The target was a CBS domain-containing protein from Nitrososphaerota.

Target sequence: MAAGVVRDIMTKQIVMIDHDKSALEAAGIMAEKGISSVFVVRNGDPVGIVSERDFIKKICAKELPIAQVKIGDIMSKILTTADPEMPIEVAVQRMVNHKIRRLPIMEDGKLVGIITVTDLARHLRTTLLLEGALSDFSNIDDVFTTMDQDDKH

Starting nanobody, numbered sequentially along the chain: EVQLVESGGGLVQPGGSLRLSCAASGFTVSDATMSWVRQAPGKGLEWIGEIDQSGSLNYNPSLKSLVTISRDNSKNTLYLQMNSLRAEDTATYYCTAIEYLGPGSGIYVLYWGQGTTVTVSS

A model of the two together, with the target as the first chain:
Amino acid sequence: MAAGVVRDIMTKQIVMIDHDKSALEAAGIMAEKGISSVFVVRNGDPVGIVSERDFIKKICAKELPIAQVKIGDIMSKILTTADPEMPIEVAVQRMVNHKIRRLPIMEDGKLVGIITVTDLARHLRTTLLLEGALSDFSNIDDVFTTMDQDDKH
Amino acid sequence: EVQLVESGGGLVQPGGSLRLSCAASGFTVSDATMSWVRQAPGKGLEWIGEIDQSGSLNYNPSLKSLVTISRDNSKNTLYLQMNSLRAEDTATYYCTAIEYLGPGSGIYVLYWGQGTTVTVSS
């Protein structure tokens, strides 16, 4: 398998929401776009990530009124990042070591992408199909979609 | 699926001209703020300029005399015309877009293209 870098597989479509918007607005966008997380910004700078699990843990389980919760109050701070030229294997190890399912990709202080467990799974699936190892594409997607629903971020 | 695909890069001699294209799919370019950003080898990201939904243009003042941004709504394509190219314009050029979701500017999607490389060399 040829060495690849994060830029080759990262998701380059990055949903951003200002930190003072409501969690309800964020949930609405996540549902409409079919995405499991959004980046939170403050003064144009990415400061955090909110995942579906944050909604369950920090709002639903606490019976809070979602429309009155600011998204910035339930975000996880961005602590670990990578650059687009990082080898994919190194990025995977970083995600394992820090126990994170989502790795923000930064270049010169700017958010340029994100790698998720789903992105990594799709990369593996593509590599295996190109090498002729798998013929049942739909079953692999179903497994990875289920795994993505258990993300911490 | 949204995609931004840059093309038109390559080798060009100093003093030459080049036109880059960014074909967009999955959204309408006239509904977004479209931008060009470049990165020279070993350097940071440098914003070139943008065209907003109304067609208003804003440029990096240091590059304004060298570049022209335009879009063709019928082809859903953004363009960057570069003239009088110098070795320092050697870079990877990225197309980006900001698509606003709902009222106000506080919720948006940022899209990045894969980039196209321009080399200015004799």

All structures and changes in binding described here were predicted, and none was measured.

The first trial made V29I in the binder's CDR1, where the valine had no lasting contact with the target. The mutation was predicted to be tolerated, without benefit, so the starting nanobody remained the working design. The isoleucine made no contact either, although I107 in CDR3 now rested against target K21.

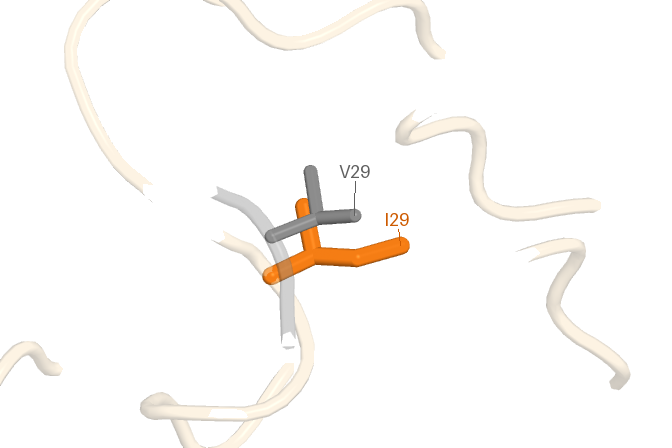
V29I is shown with the old side chain gray and the new one orange; target residues, blue in the close-ups, are too distant to appear here. Only one of the repeated predictions is pictured each time, with dashes for its possible hydrogen bonds; the text goes by what most predictions agree on, which may be fewer bonds.

Trial 2 combined L101I and Y111R in CDR3. L101 had lain against I29 and K33 on a target helix, and Y111 against target Q13. Predicted binding was about the same, and neither mutation was kept. I101 touched only target I29, while R111 retained Q13 but came near the like charge of target K33. Elsewhere, binder Q39 and I107 gained contacts and L45 and L110 lost some, so small effects may have cancelled.

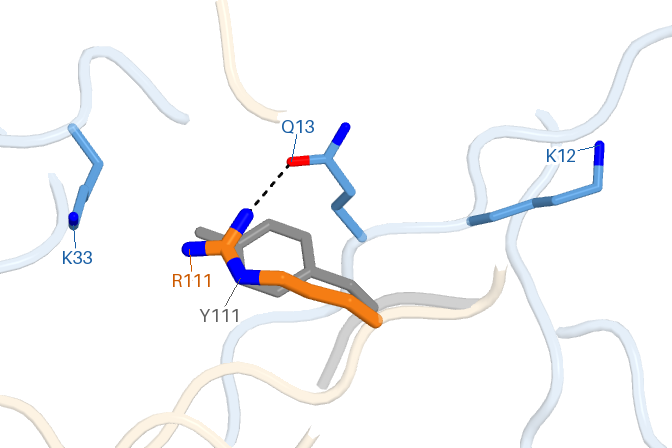
Y111R is shown with target K12, Q13 and K33.

Trial 3 paired G106A with Y111F. The glycine had formed a main-chain hydrogen bond with target D18, and the tyrosine had touched target Q13. The pair was predicted to be severely damaging, and the binder could no longer be placed reliably. Position 106 may need a backbone conformation that favors glycine, but the lost hydroxyl at 111 could also have contributed.

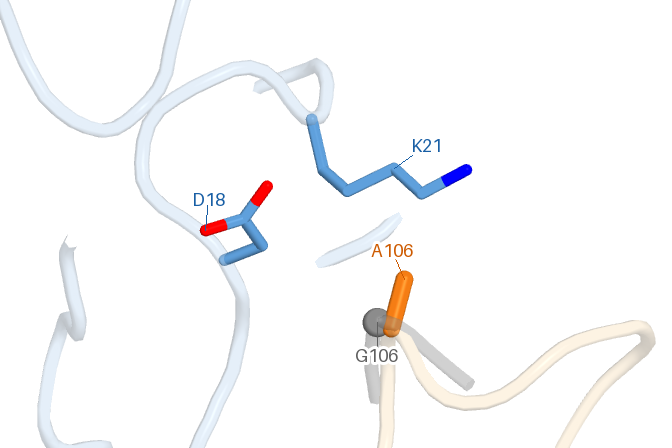
G106A is shown beside target D18 and K21.

In trial 4, L101Y replaced the leucine against target I29 and K33, and L110F replaced one that lay on target I14 and M16, its backbone bonded to that of I14. The modelled interface deteriorated sharply, leaving no dependable pose. One or both rings may have been too bulky for a site that accommodated leucine.

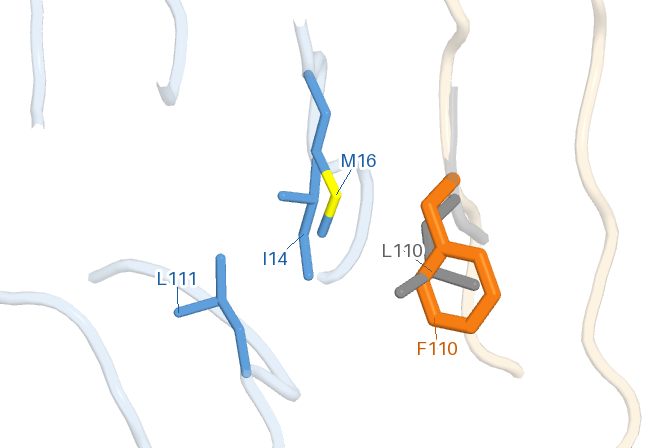
L110F is shown among target I14, M16 and L111.

Trial 5 made Y108F alone. The tyrosine had both paired its backbone with target M16 and packed against that residue. The variant was predicted to bind far more weakly and had no well-defined placement. This suggested that the hydroxyl mattered, although the contacts showed no target partner for it and did not explain so large a loss.

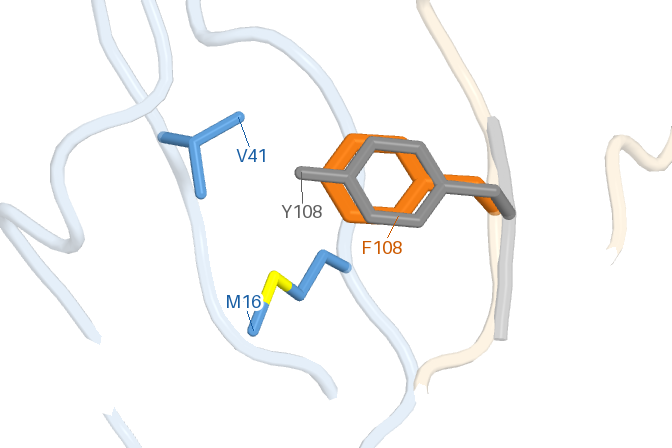
Y108F is shown with target M16 and V41.

Trial 6 introduced Y108W and L110H, changing both side chains that covered target M16, the second of which also covered I14. Predicted binding weakened. Both backbone hydrogen bonds survived, and W108 reached target V41 as well as M16, but H110 lost the leucine's packing, and binder W112 lost its bond to the backbone of target L111. A polar histidine on a hydrophobic patch was a plausible cause, though it was not tested alone.

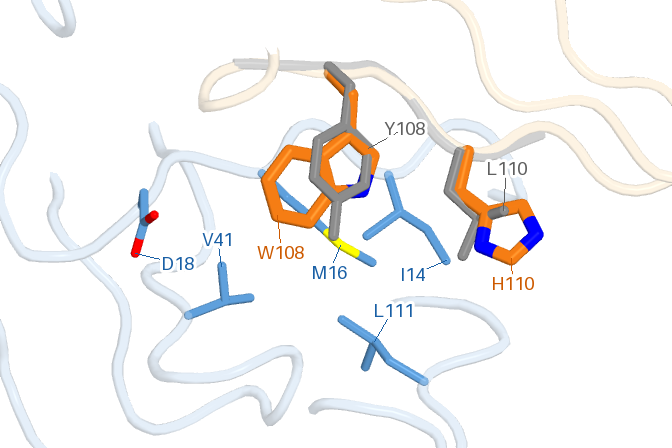
Y108W and L110H are shown with target I14, M16, D18, V41 and L111.

Trial 7 brought together Y108N, V109I and Y111K, at residues that had touched M16, V15 and Q13, respectively, along a target strand. The modelled interface deteriorated greatly, and no trustworthy pose emerged. Losing the ring at 108 may have been enough, but the effects could not be separated.

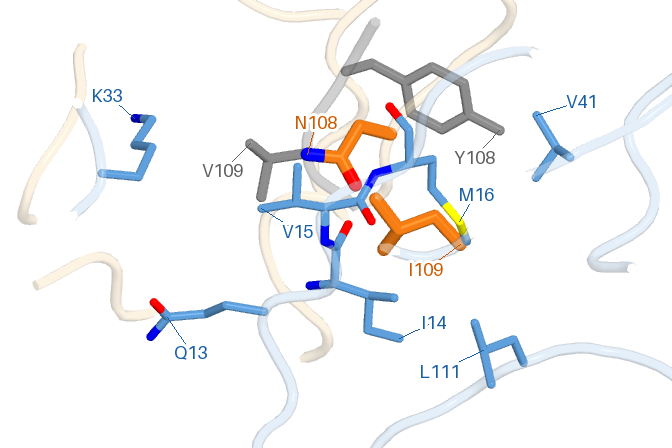
V109I and Y108N are laid onto the working design's pose, with target residues including Q13, V15 and M16.

Trial 8 changed only the tyrosine over target M16, with Y108K. This was predicted to be highly damaging, and the binder's position became uncertain. A flexible, charged lysine was probably a poor substitute for a broad ring against methionine.

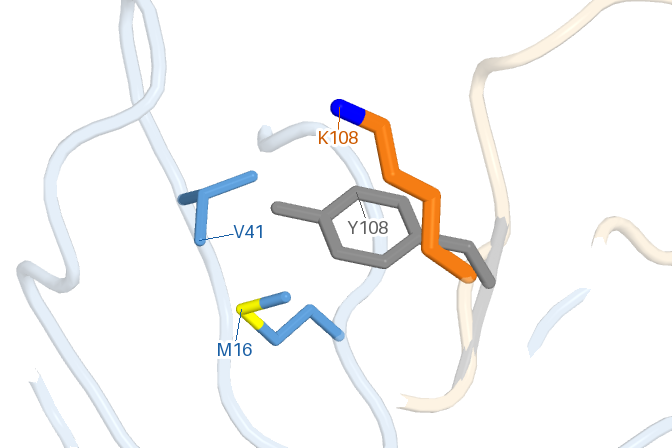
Y108K is shown beside target M16 and V41.

In trial 9, G106D altered the glycine bonded to the backbone of target D18. The variant was predicted to bind much more weakly, with no convincing pose. Repulsion from D18 was possible, but a need for glycine itself would also account for the earlier alanine variant.

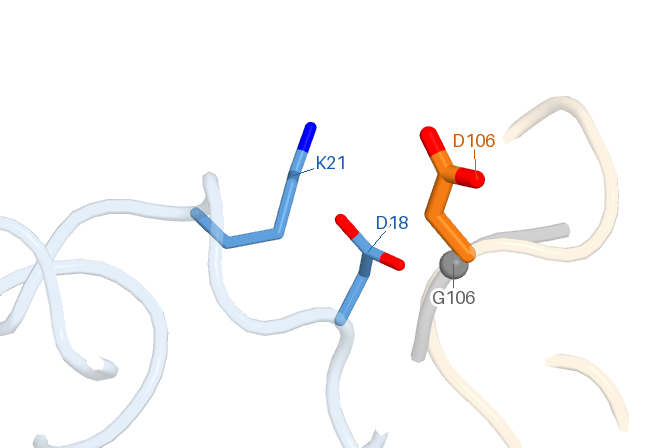
G106D is shown with target D18 and K21.

Trial 10 combined G102Y, P103D and V109I. Of the original residues, only V109 had consistently touched the target, at V15. The combination was predicted to be very damaging and yielded no reliable complex. Glycine and proline often set a loop's shape, so replacing them may have disturbed CDR3, although V109I, shared with trial 7, was also a suspect.

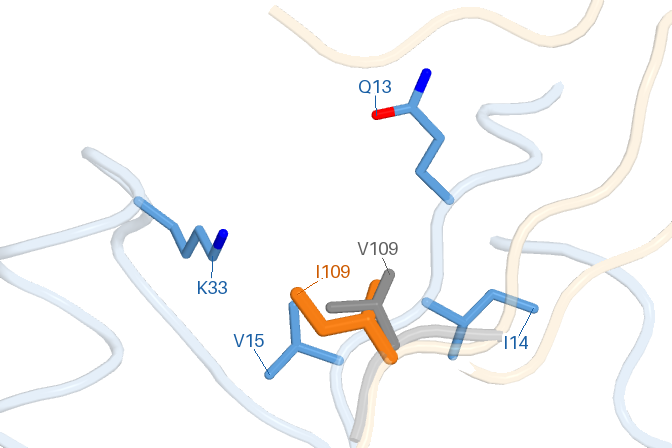
V109I is shown among target Q13, I14, V15 and K33.

Trial 11 made D31S in CDR1 and S105P in CDR3, both at positions without persistent target contacts. The pair was predicted to be advantageous and entered the working design. Neither new residue engaged the target. Binder I107 gained packing against target K21, but that had also happened in trials 1 and 2 without benefit. Proline may have steadied the loop just before G106, or removing the charge at 31 may have helped.

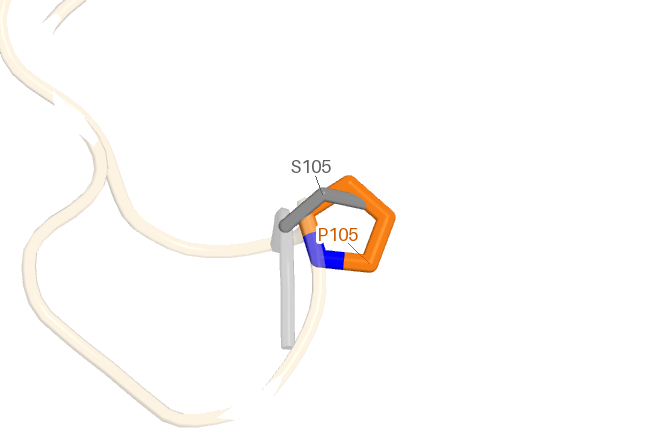
S105P is shown, with no target residue near enough to draw.

Trial 12 made N58K in CDR2, where the asparagine had not engaged the target. Predicted binding was essentially unchanged, and the mutation was not retained. The lysine also found no partner, which probably explained the indifference.

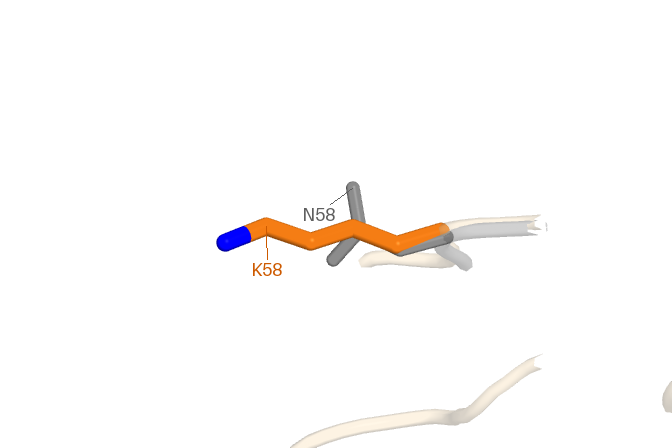
N58K is shown, with no target residue in range.

Trial 13 applied Y111R by itself, replacing the tyrosine against target Q13. The variant was predicted to bind more tightly and became the working design. Arginine kept the packing and added a hydrogen bond to Q13, while binder L110 lost its packing on target I14. A long hydrogen-bond donor plausibly suited the glutamine. In trial 2, with different accompanying residues, this arginine had lacked the bond and sat near target K33.

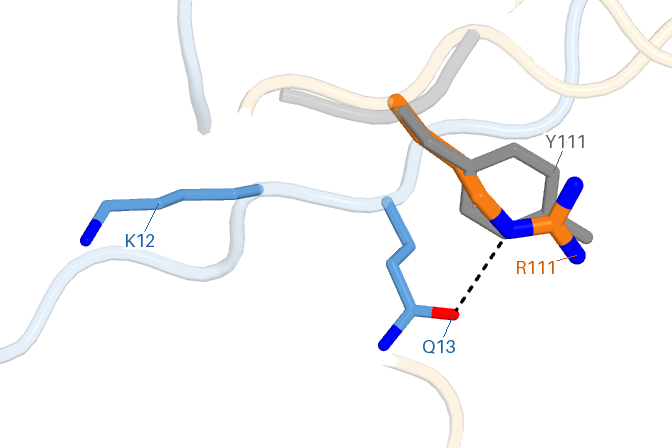
Y111R is shown beside target K12 and Q13.

Trial 14 combined T28S, N58K and L101I. Only the leucine had been in steady contact, with target I29 and K33. The modelled interface improved, and all three mutations were carried forward. I101 touched target I29 alone, while S28 and K58 stayed out of contact. The contacts did not explain the gain, and no single mutation could be credited, particularly as N58K and L101I had each appeared in a neutral trial.

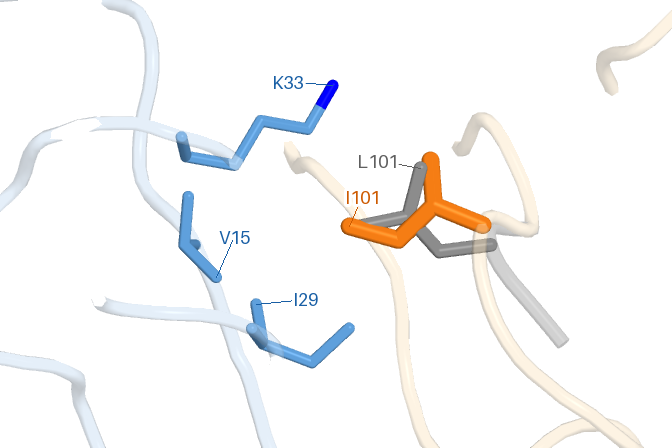
L101I is shown with target V15, I29 and K33.

Trial 15 made I107L and Y108I. The isoleucine had nestled among target I17, K21 and I29, and the tyrosine had covered M16. Predicted binding fell steeply, and the binder had no settled placement. Removing the ring fitted the earlier sensitivity of position 108, though leucine's different branching may also have fitted poorly at 107.

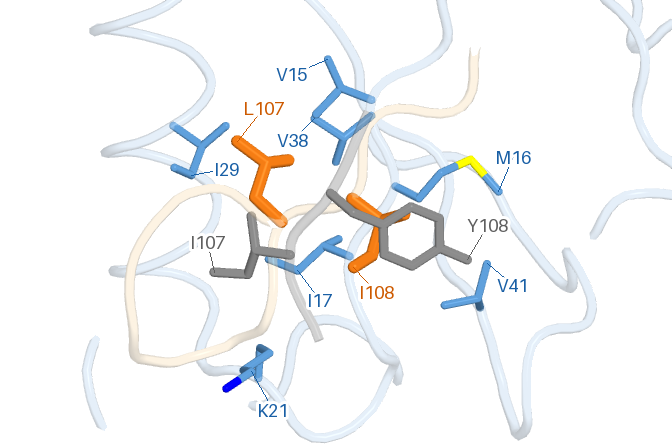
I107L and Y108I are laid onto the working design's pose, with target residues including M16, I17, K21 and I29.

Trial 16 put G106K at the glycine paired with target D18. The mutation was predicted to be strongly damaging. Yet the lysine kept the backbone bond, packed against target D18 and K21, and formed a salt bridge with target D20. These contacts did not account for the loss. Since variants carrying alanine, aspartate and lysine had all fared badly, backbone strain seemed a likelier explanation than charge.

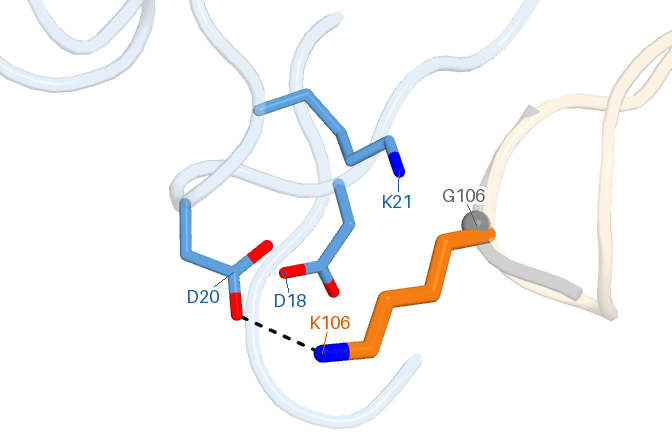
G106K is shown among target D18, D20 and K21.

In trial 17, I101Q replaced the isoleucine resting on target I29. The variant was predicted to bind more weakly. Glutamine still touched I29 and added a hydrogen bond to target K33, while binder L110 lost contact with target L111. The new bond probably did not repay the loss of a hydrophobic partner for I29.

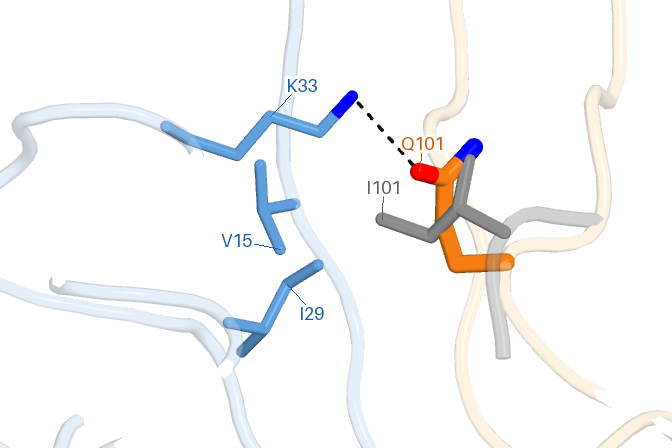
I101Q is shown with target V15, I29 and K33.

Trial 18 combined I101E, I107V and Y108F. Both isoleucines had touched target I29, with I107 also meeting I17 and K21, and the tyrosine had lain on target M16. The modelled interface deteriorated drastically, leaving no credible pose. Y108F had been very damaging alone, and a charge at 101 or a smaller side chain at 107 may have added to the harm.

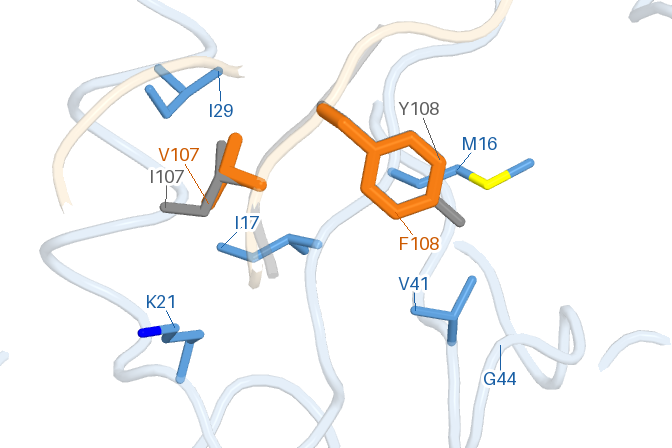
I107V and Y108F are shown with target residues including M16, I17, K21 and I29.

The best design was therefore that of trial 14, carrying T28S, D31S, N58K, L101I, S105P and Y111R. It was predicted to bind far more tightly than the starting nanobody, with a confidently modelled interface.

Final sequence: EVQLVESGGGLVQPGGSLRLSCAASGFSVSSATMSWVRQAPGKGLEWIGEIDQSGSLKYNPSLKSLVTISRDNSKNTLYLQMNSLRAEDTATYYCTAIEYIGPGPGIYVLRWGQGTTVTVSS

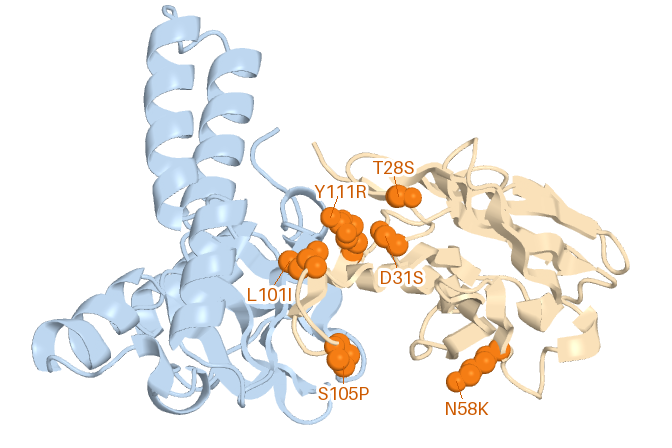
The final complex is shown with the target pale blue, the binder pale orange and the side chains that differ from the start as orange spheres.

Overall, the predictions favored a CDR3 running alongside the target's strand, with the backbones of binder G106, Y108, L110 and the adjoining framework W112 bonded to target D18, M16, I14 and K12. Other framework residues, never varied, completed the interface: Q39 bonded to target E107, Y94 to target R7, and L45 lay against target E107, D108 and K110.

The preferred binder side chains were glycine at 106, tyrosine at 108, an aliphatic residue at 101 facing target I29, and arginine at 111 beside target Q13, although its hydrogen bond was absent from the final model. Keeping I107, V109, L110 and the G102–P103 pair, and adding proline at 105, also appeared favorable, on the evidence of combined mutations only. The predictions argued against adding a side chain at 106, replacing the tyrosine at 108 even with phenylalanine, and trading hydrophobic packing at 101 or 110 for polar groups.